A binder for this site on a bacterial glutaredoxin had to suit a chemically mixed surface. Across strands and helices, greasy side chains lay beside acidic ones and polar backbone groups, and covering the former risked stripping water from the latter without offering a hydrogen bond in return.

Target sequence: MTWQLTLYSRKDCCLCEEMKGVVRQVAGRLPLEMEEIDVDSAPDLQEKYGNEVPVLFINGRKAFKYRVTEGELKKRLRRKRL

Starting nanobody: EVQLLESGGGEVQPGGSLRLSCAASGFTLSTYIMHWYRQAPGKQREWVSTIYIGAAPQYAESVKGRFTISRDNAKNTLYLQMSSLRAEDTAVYYCARRTRLKPSGDVWGQGTLVTVKP

Predicted starting complex, target first:
Amino acid sequence: MTWQLTLYSRKDCCLCEEMKGVVRQVAGRLPLEMEEIDVDSAPDLQEKYGNEVPVLFINGRKAFKYRVTEGELKKRLRRKRL
Amino acid sequence: EVQLLESGGGEVQPGGSLRLSCAASGFTLSTYIMHWYRQAPGKQREWVSTIYIGAAPQYAESVKGRFTISRDNAKNTLYLQMSSLRAEDTAVYYCARRTRLKPSGDVWGQGTLVTVKP
Repeated sequence: MTWQLTLYSRKDCCLCEEMKGVVRQVAGRLPLEMEEIDVDSAPDLQEKYGNEVPVLFINGRKAFKYRVTEGELKKRLRRKRL
Repeated sequence: EVQLLESGGGEVQPGGSLRLSCAASGFTLSTYIMHWYRQAPGKQREWVSTIYIGAAPQYAESVKGRFTISRDNAKNTLYLQMSSLRAEDTAVYYCARRTRLKPSGDVWGQGTLVTVKP
């Protein structure tokens, strides 16, 4: 029942801090875990996601990039899996 | 309960090959970034490889080209295929799951010993 979120982010990234703030707010209400990886720490991450930072995966599937609202995130985390 | 169990270690000649397995229980392995580490006698634990979500894996320079990380979602198992083994690869190998948002802590296996005879 715990959602696994993966955030690819970058240092000194305002949008990344904003998205993390949204995730922290939702984490207070829904069961989730998140790991954060700097896209610049791996060449393939930089190549694939360097222009999409921050990008958020939910249970291994790409879900949002750049921004998300608390409402959008909660709606996605309450959707039943296929 | 979340657990990781390594296996597949053993004794091998230089130039030989081994495949290590890391069986995961209590969680779906395919939704997490997963890692291999190793610790040689008397040395600090060192990073070996990472398998990412939606990206190609990364390897320590000392193993690049010789080791391959992979996973089998049906068996909920992480693998490390090792080839062209050298004496300096002798170590206890650990798989790990690492998370940072909640104080769930890192999960490590007990390790599996790989010995490459000189």

All structures and outcomes here were computed from models of the interface, and none was measured. Residues are numbered sequentially along each chain, not by an antibody scheme. Each candidate carried mutations in the nanobody and was compared with its parent, the best design up to that point.

## Candidate 1: Y52 and A56

Combining Y52->D and A56->P in CDR2 gave a far poorer predicted binder. In the parent, Y52 lay against target A42 and L45, and the A56 backbone hydrogen-bonded to target D44. The candidate could not be placed reliably. A charge beside nonpolar residues, or proline's constrained backbone, could have been responsible.

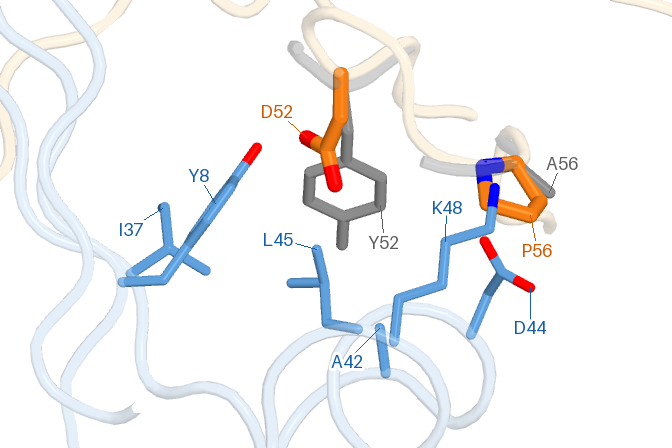
Y52->D and A56->P overlaid on the parent's pose, with old side chains gray, new ones orange and target residues, including A42, D44 and L45, blue. The close-ups each come from a single predicted structure, whose polar contacts are dashed; only those that persist from model to model count as bonds in the text.

## Candidate 2: G54 and A55

G54->Q with A55->S was predicted to be strongly deleterious. The G54 backbone had hydrogen-bonded to target Y49, while A55 touched target L45. No dependable binding geometry emerged, perhaps because this stretch of CDR2 needed small residues to approach the helix.

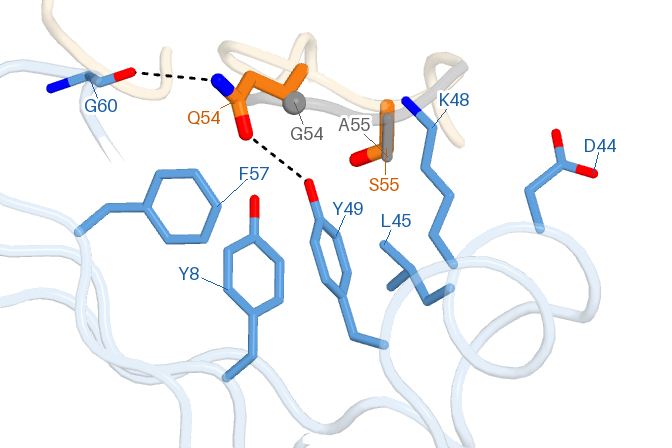
G54->Q and A55->S near target L45, K48 and Y49.

## Candidate 3: I53

I53->V was predicted to diminish binding sharply. This CDR2 isoleucine had rested against target F57 and G60, its backbone hydrogen-bonded to target Y8. Valine is only one carbon smaller, yet the pose became uncertain, suggesting that isoleucine's reach mattered.

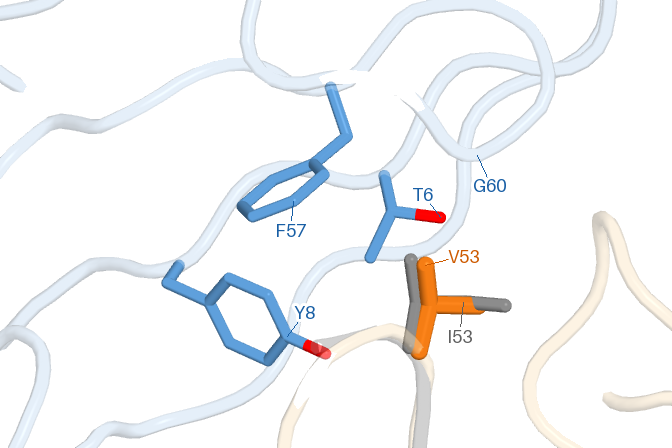
I53->V beside target Y8, F57 and G60.

## Candidate 4: R98

With R98->Y in CDR3, the nanobody was predicted to bind more weakly. Arginine had only grazed target E35, and the candidate lacked a reliable pose, so the contacts left the result unexplained.

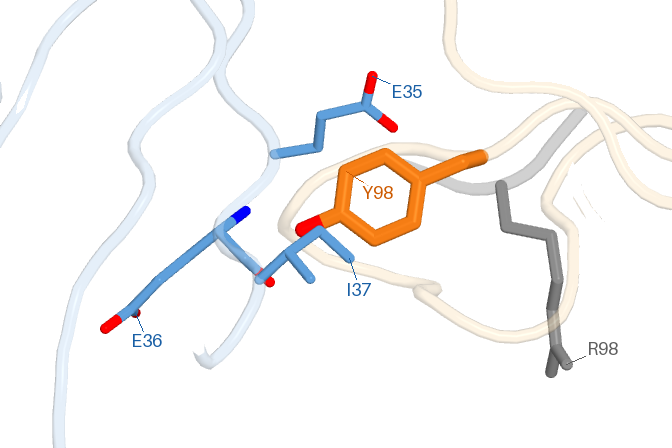
R98->Y overlaid on the parent's pose, near target E35, E36 and I37.

## Candidate 5: T31 and R98

Combining T31->I in CDR1 with R98->H gave a far better predicted binder, which became the parent. Like threonine, I31 touched target Q4 and N59, but it offered more nonpolar surface. H98 still only brushed target E35. That glutamate lost a hydrogen bond to the binder's I33 backbone, gaining one to binder H35 and a contact with binder R100, whose backbone now paired with that of target M34. Neither mutation could be credited alone.

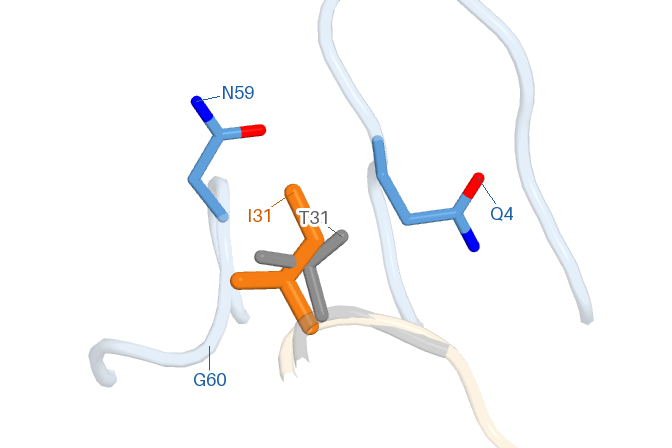
T31->I beside target Q4, N59 and G60.

## Candidate 6: I33

I33->P in CDR1 was predicted to be neutral and was not kept. Proline retained contacts with target T6, E35 and I37 but not Y8. Elsewhere, binder Q58 lost a hydrogen bond, and binder R100 approached the like charges of target K20 and R24. The compact ring apparently filled enough of isoleucine's space.

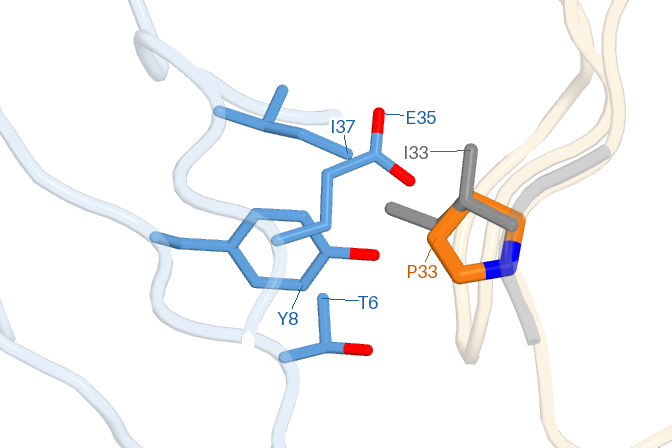
I33->P among target T6, Y8, E35 and I37.

## Candidate 7: T99

T99->N in CDR3 was predicted to boost binding and was carried forward. Asparagine preserved threonine's hydrogen bond to the target M34 backbone and added contact with target E33, while binder H98 settled against target E35. The longer polar side chain probably fitted this strand more closely.

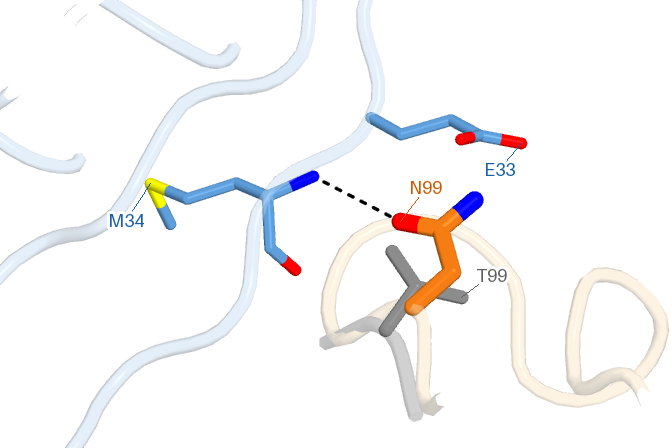
T99->N beside target E33 and M34.

## Candidate 8: H35 and A55

Together, H35->Y and A55->Q were predicted to diminish binding greatly. Y35 kept the hydrogen bond to target E35, Q55 added one to target Y49, and binder R100 formed a salt bridge with target E35. However, binder Y32 lost its bond to target E33, and binder I33 left target T6 and Y8. The larger residues may have gained polar contacts at the cost of unseating CDR1.

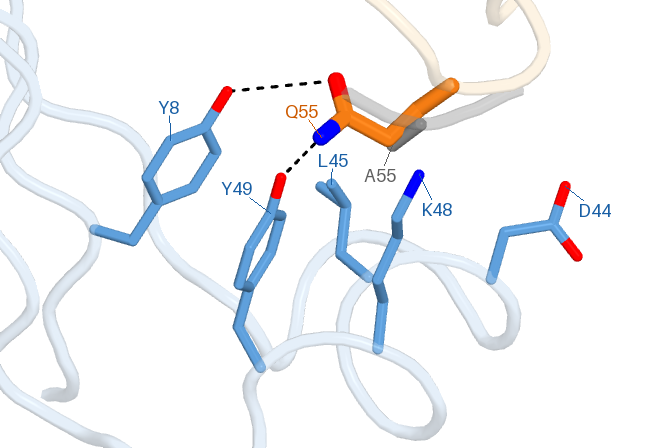
A55->Q near target L45, K48 and Y49.

## Candidate 9: A55 and Q58

The candidate carrying A55->N and Q58->W was predicted to bind much more weakly. A55 had touched target L45, while Q58 met target A42 and hydrogen-bonded to the target S41 backbone. Both CDR2 mutations added bulk, but with no trustworthy pose, neither could be singled out.

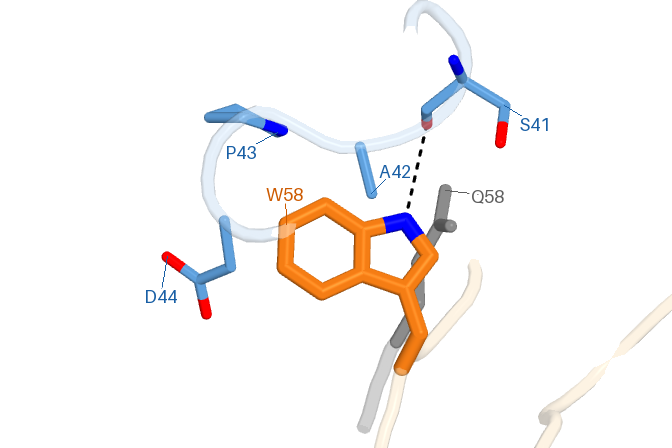
Q58->W near target S41, A42 and P43.

## Candidate 10: I33

I33->M made a much poorer predicted binder. Methionine kept target T6, E35 and I37 and lost Y8, just as the neutral proline had. The difference seemed to lie elsewhere: binder Y32, Y52 and A55 lost interactions with target E33, A42 and L45, respectively. The longer chain may have shifted both loops.

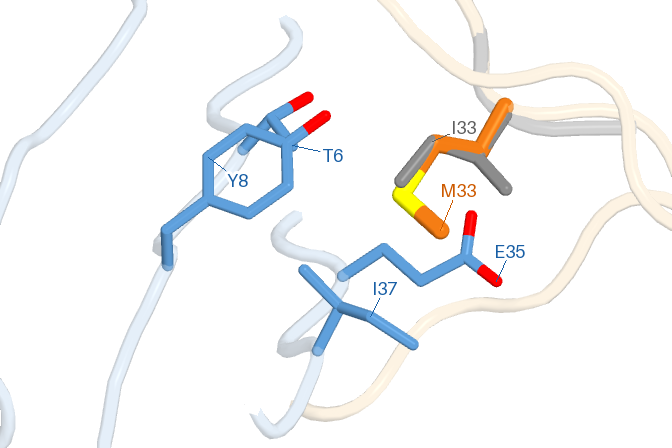
I33->M among target T6, Y8, E35 and I37.

## Candidate 11: A55

A55->P was predicted to be deleterious. Proline reached target K48 and Y49 as well as alanine's partner, L45. Meanwhile, target Y8 lost its contact with binder I33 and its hydrogen bond to binder I53, and binder Y52 left target A42. Extra local contact apparently disturbed the wider fit.

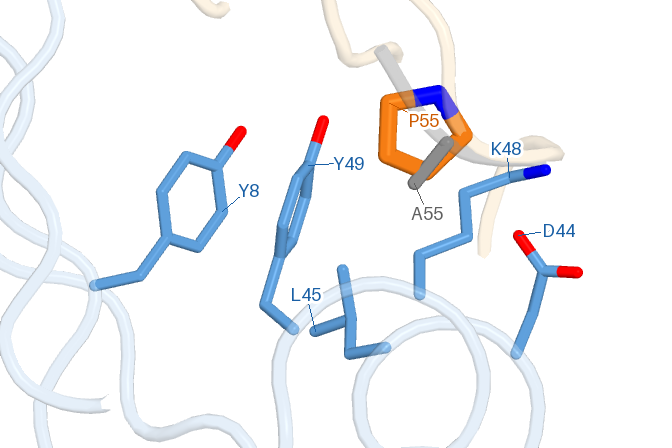
A55->P near target Y8, L45, K48 and Y49.

## Candidate 12: A56

A56->N was predicted to diminish binding severely. A side-chain hydrogen bond to target D44 replaced alanine's backbone bond, and the same interactions with target Y8 and A42 disappeared as with A55->P. Accommodating asparagine probably displaced CDR2.

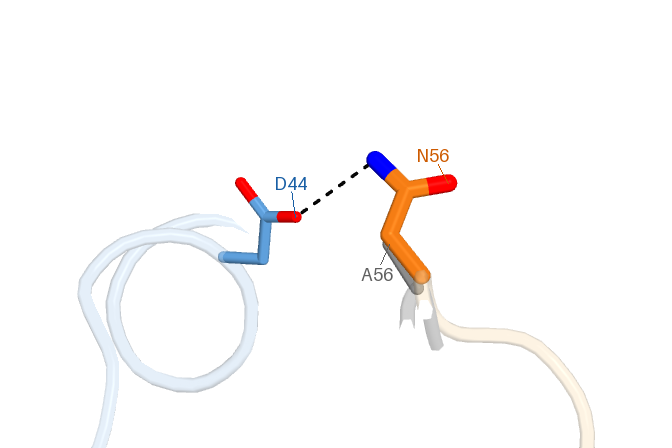
A56->N beside target D44.

## Candidate 13: G105

In CDR3, G105->N produced a far poorer predicted binder. Glycine had made no consistent target contact, and the candidate could not be positioned with confidence. Contacts offered no explanation, although glycine may have allowed a necessary loop shape.

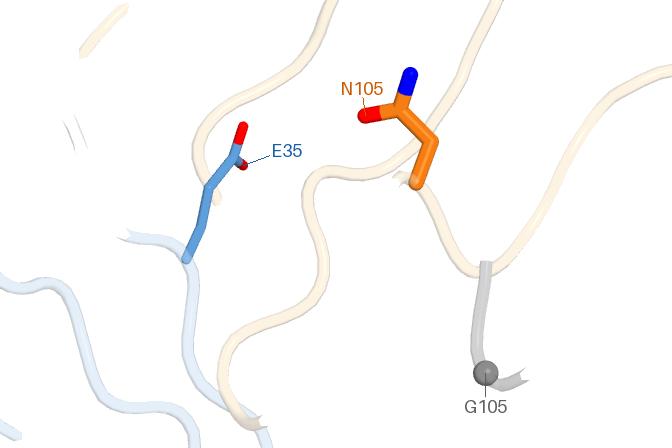
G105->N overlaid on the parent's pose, with target E35.

## Candidate 14: Y32 and A56

Pairing Y32->K with A56->V was predicted to be highly deleterious. K32 still touched target Q4 but lacked tyrosine's hydrogen bond to target E33, and its positive charge yielded no salt bridge. V56 kept both interactions with target D44, yet binder I33 and I53 lost their links to target Y8, and binder Y52 left target A42. Either mutation could have caused this.

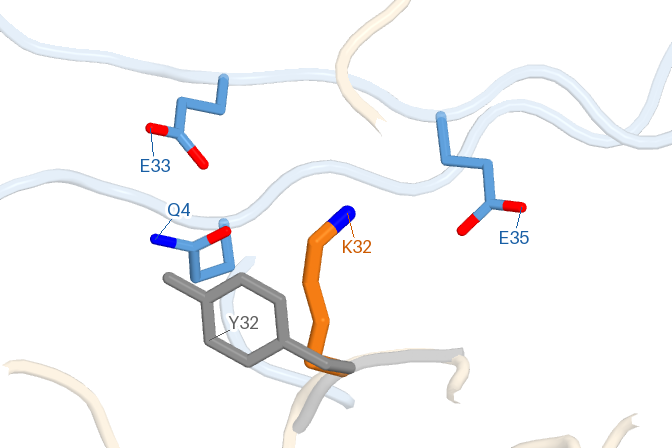
Y32->K near target Q4, E33 and E35.

## Candidate 15: Q58

With Q58->Y, the nanobody was predicted to bind more tightly and became the parent. Tyrosine gave up the hydrogen bond to the target S41 backbone but covered target P43 as well as A42, and binder A55 gained contact with target D44. Aromatic rings sit well against proline, which plausibly outweighed the lost bond.

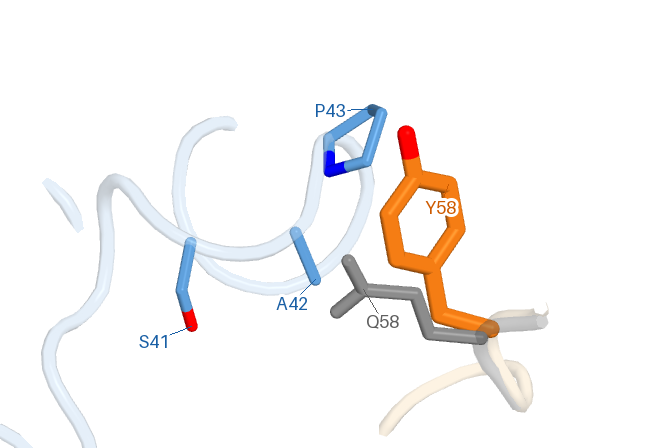
Q58->Y beside target S41, A42 and P43.

## Candidate 16: Y58

Y58->T was predicted to diminish binding steeply. Threonine lost target P43 and scarcely reached A42, while binder Y32, I33 and Y52 also lost interactions. It seemed too short to cover the start of the helix.

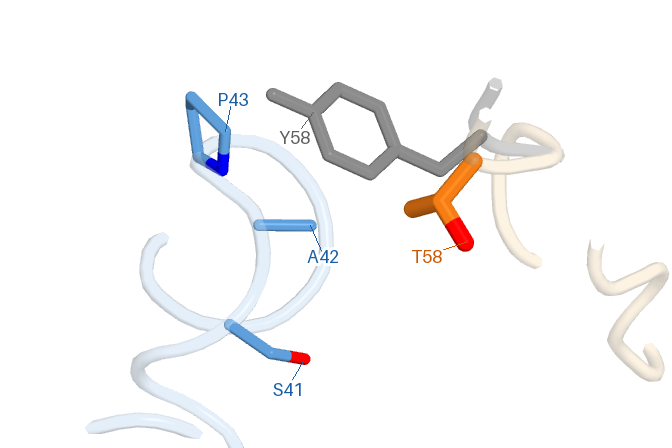
Y58->T beside target S41, A42 and P43.

## Candidate 17: A56 and N99

A56->V together with N99->D left a much poorer predicted binder. In the parent, A56 had engaged target D44, and N99 had met target E33 and M34. No reliable pose emerged. Aspartate may have been repelled by target E33, but V56 had also appeared in an unfavorable pair, so the cause remained open.

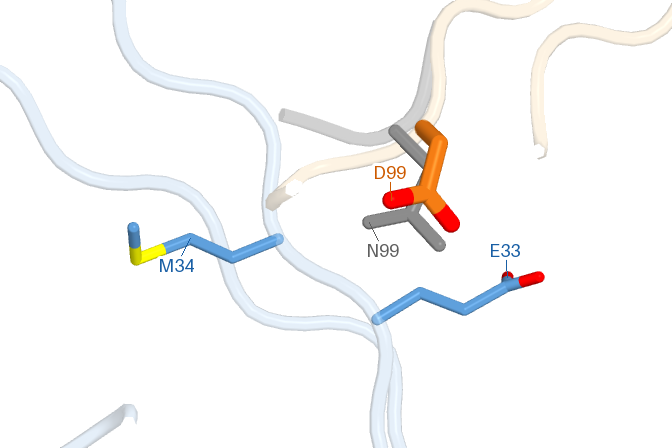
N99->D overlaid on the parent's pose, near target E33 and M34.

## What the predictions favored

The best design was candidate 15, carrying T31->I, Q58->Y, R98->H and T99->N. It was a far better predicted binder than the start, with a confidently modelled interface.

Final sequence: EVQLLESGGGEVQPGGSLRLSCAASGFTLSIYIMHWYRQAPGKQREWVSTIYIGAAPYYAESVKGRFTISRDNAKNTLYLQMSSLRAEDTAVYYCARHNRLKPSGDVWGQGTLVTVKP

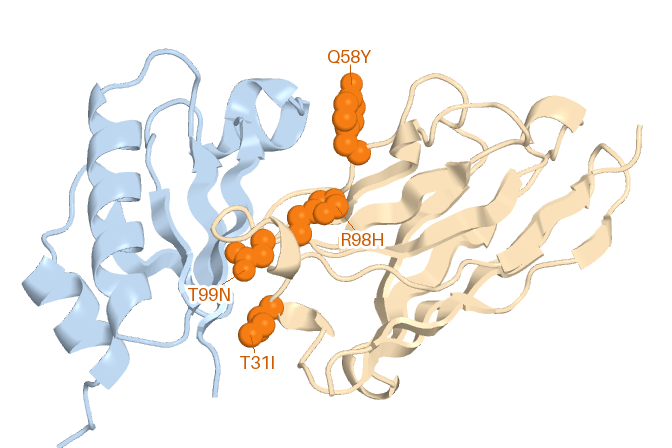
The final complex, with the target pale blue, the binder pale orange and side chains that differ from the start as orange spheres.

Against the target's strands, the predictions favored compact nonpolar binder residues: isoleucine or proline at 33, and isoleucine at 53. The acidic target E33 and E35 were met by hydrogen bonds from binder Y32 and H35 and a salt bridge from binder R97, while binder N99 and R100 bonded to the target M34 backbone. Binder I31 and H98 were supported only as a pair.

Along the target's helix, the models favored tyrosines at binder positions 52 and 58, flanking the small G54, A55 and A56. They argued against enlarging those small residues, shortening 53 or 58, lengthening 33 or replacing G105, and more tentatively against acids at 52 or 99. An added contact was generally predicted to help only when the fit around target Y8 and A42 survived.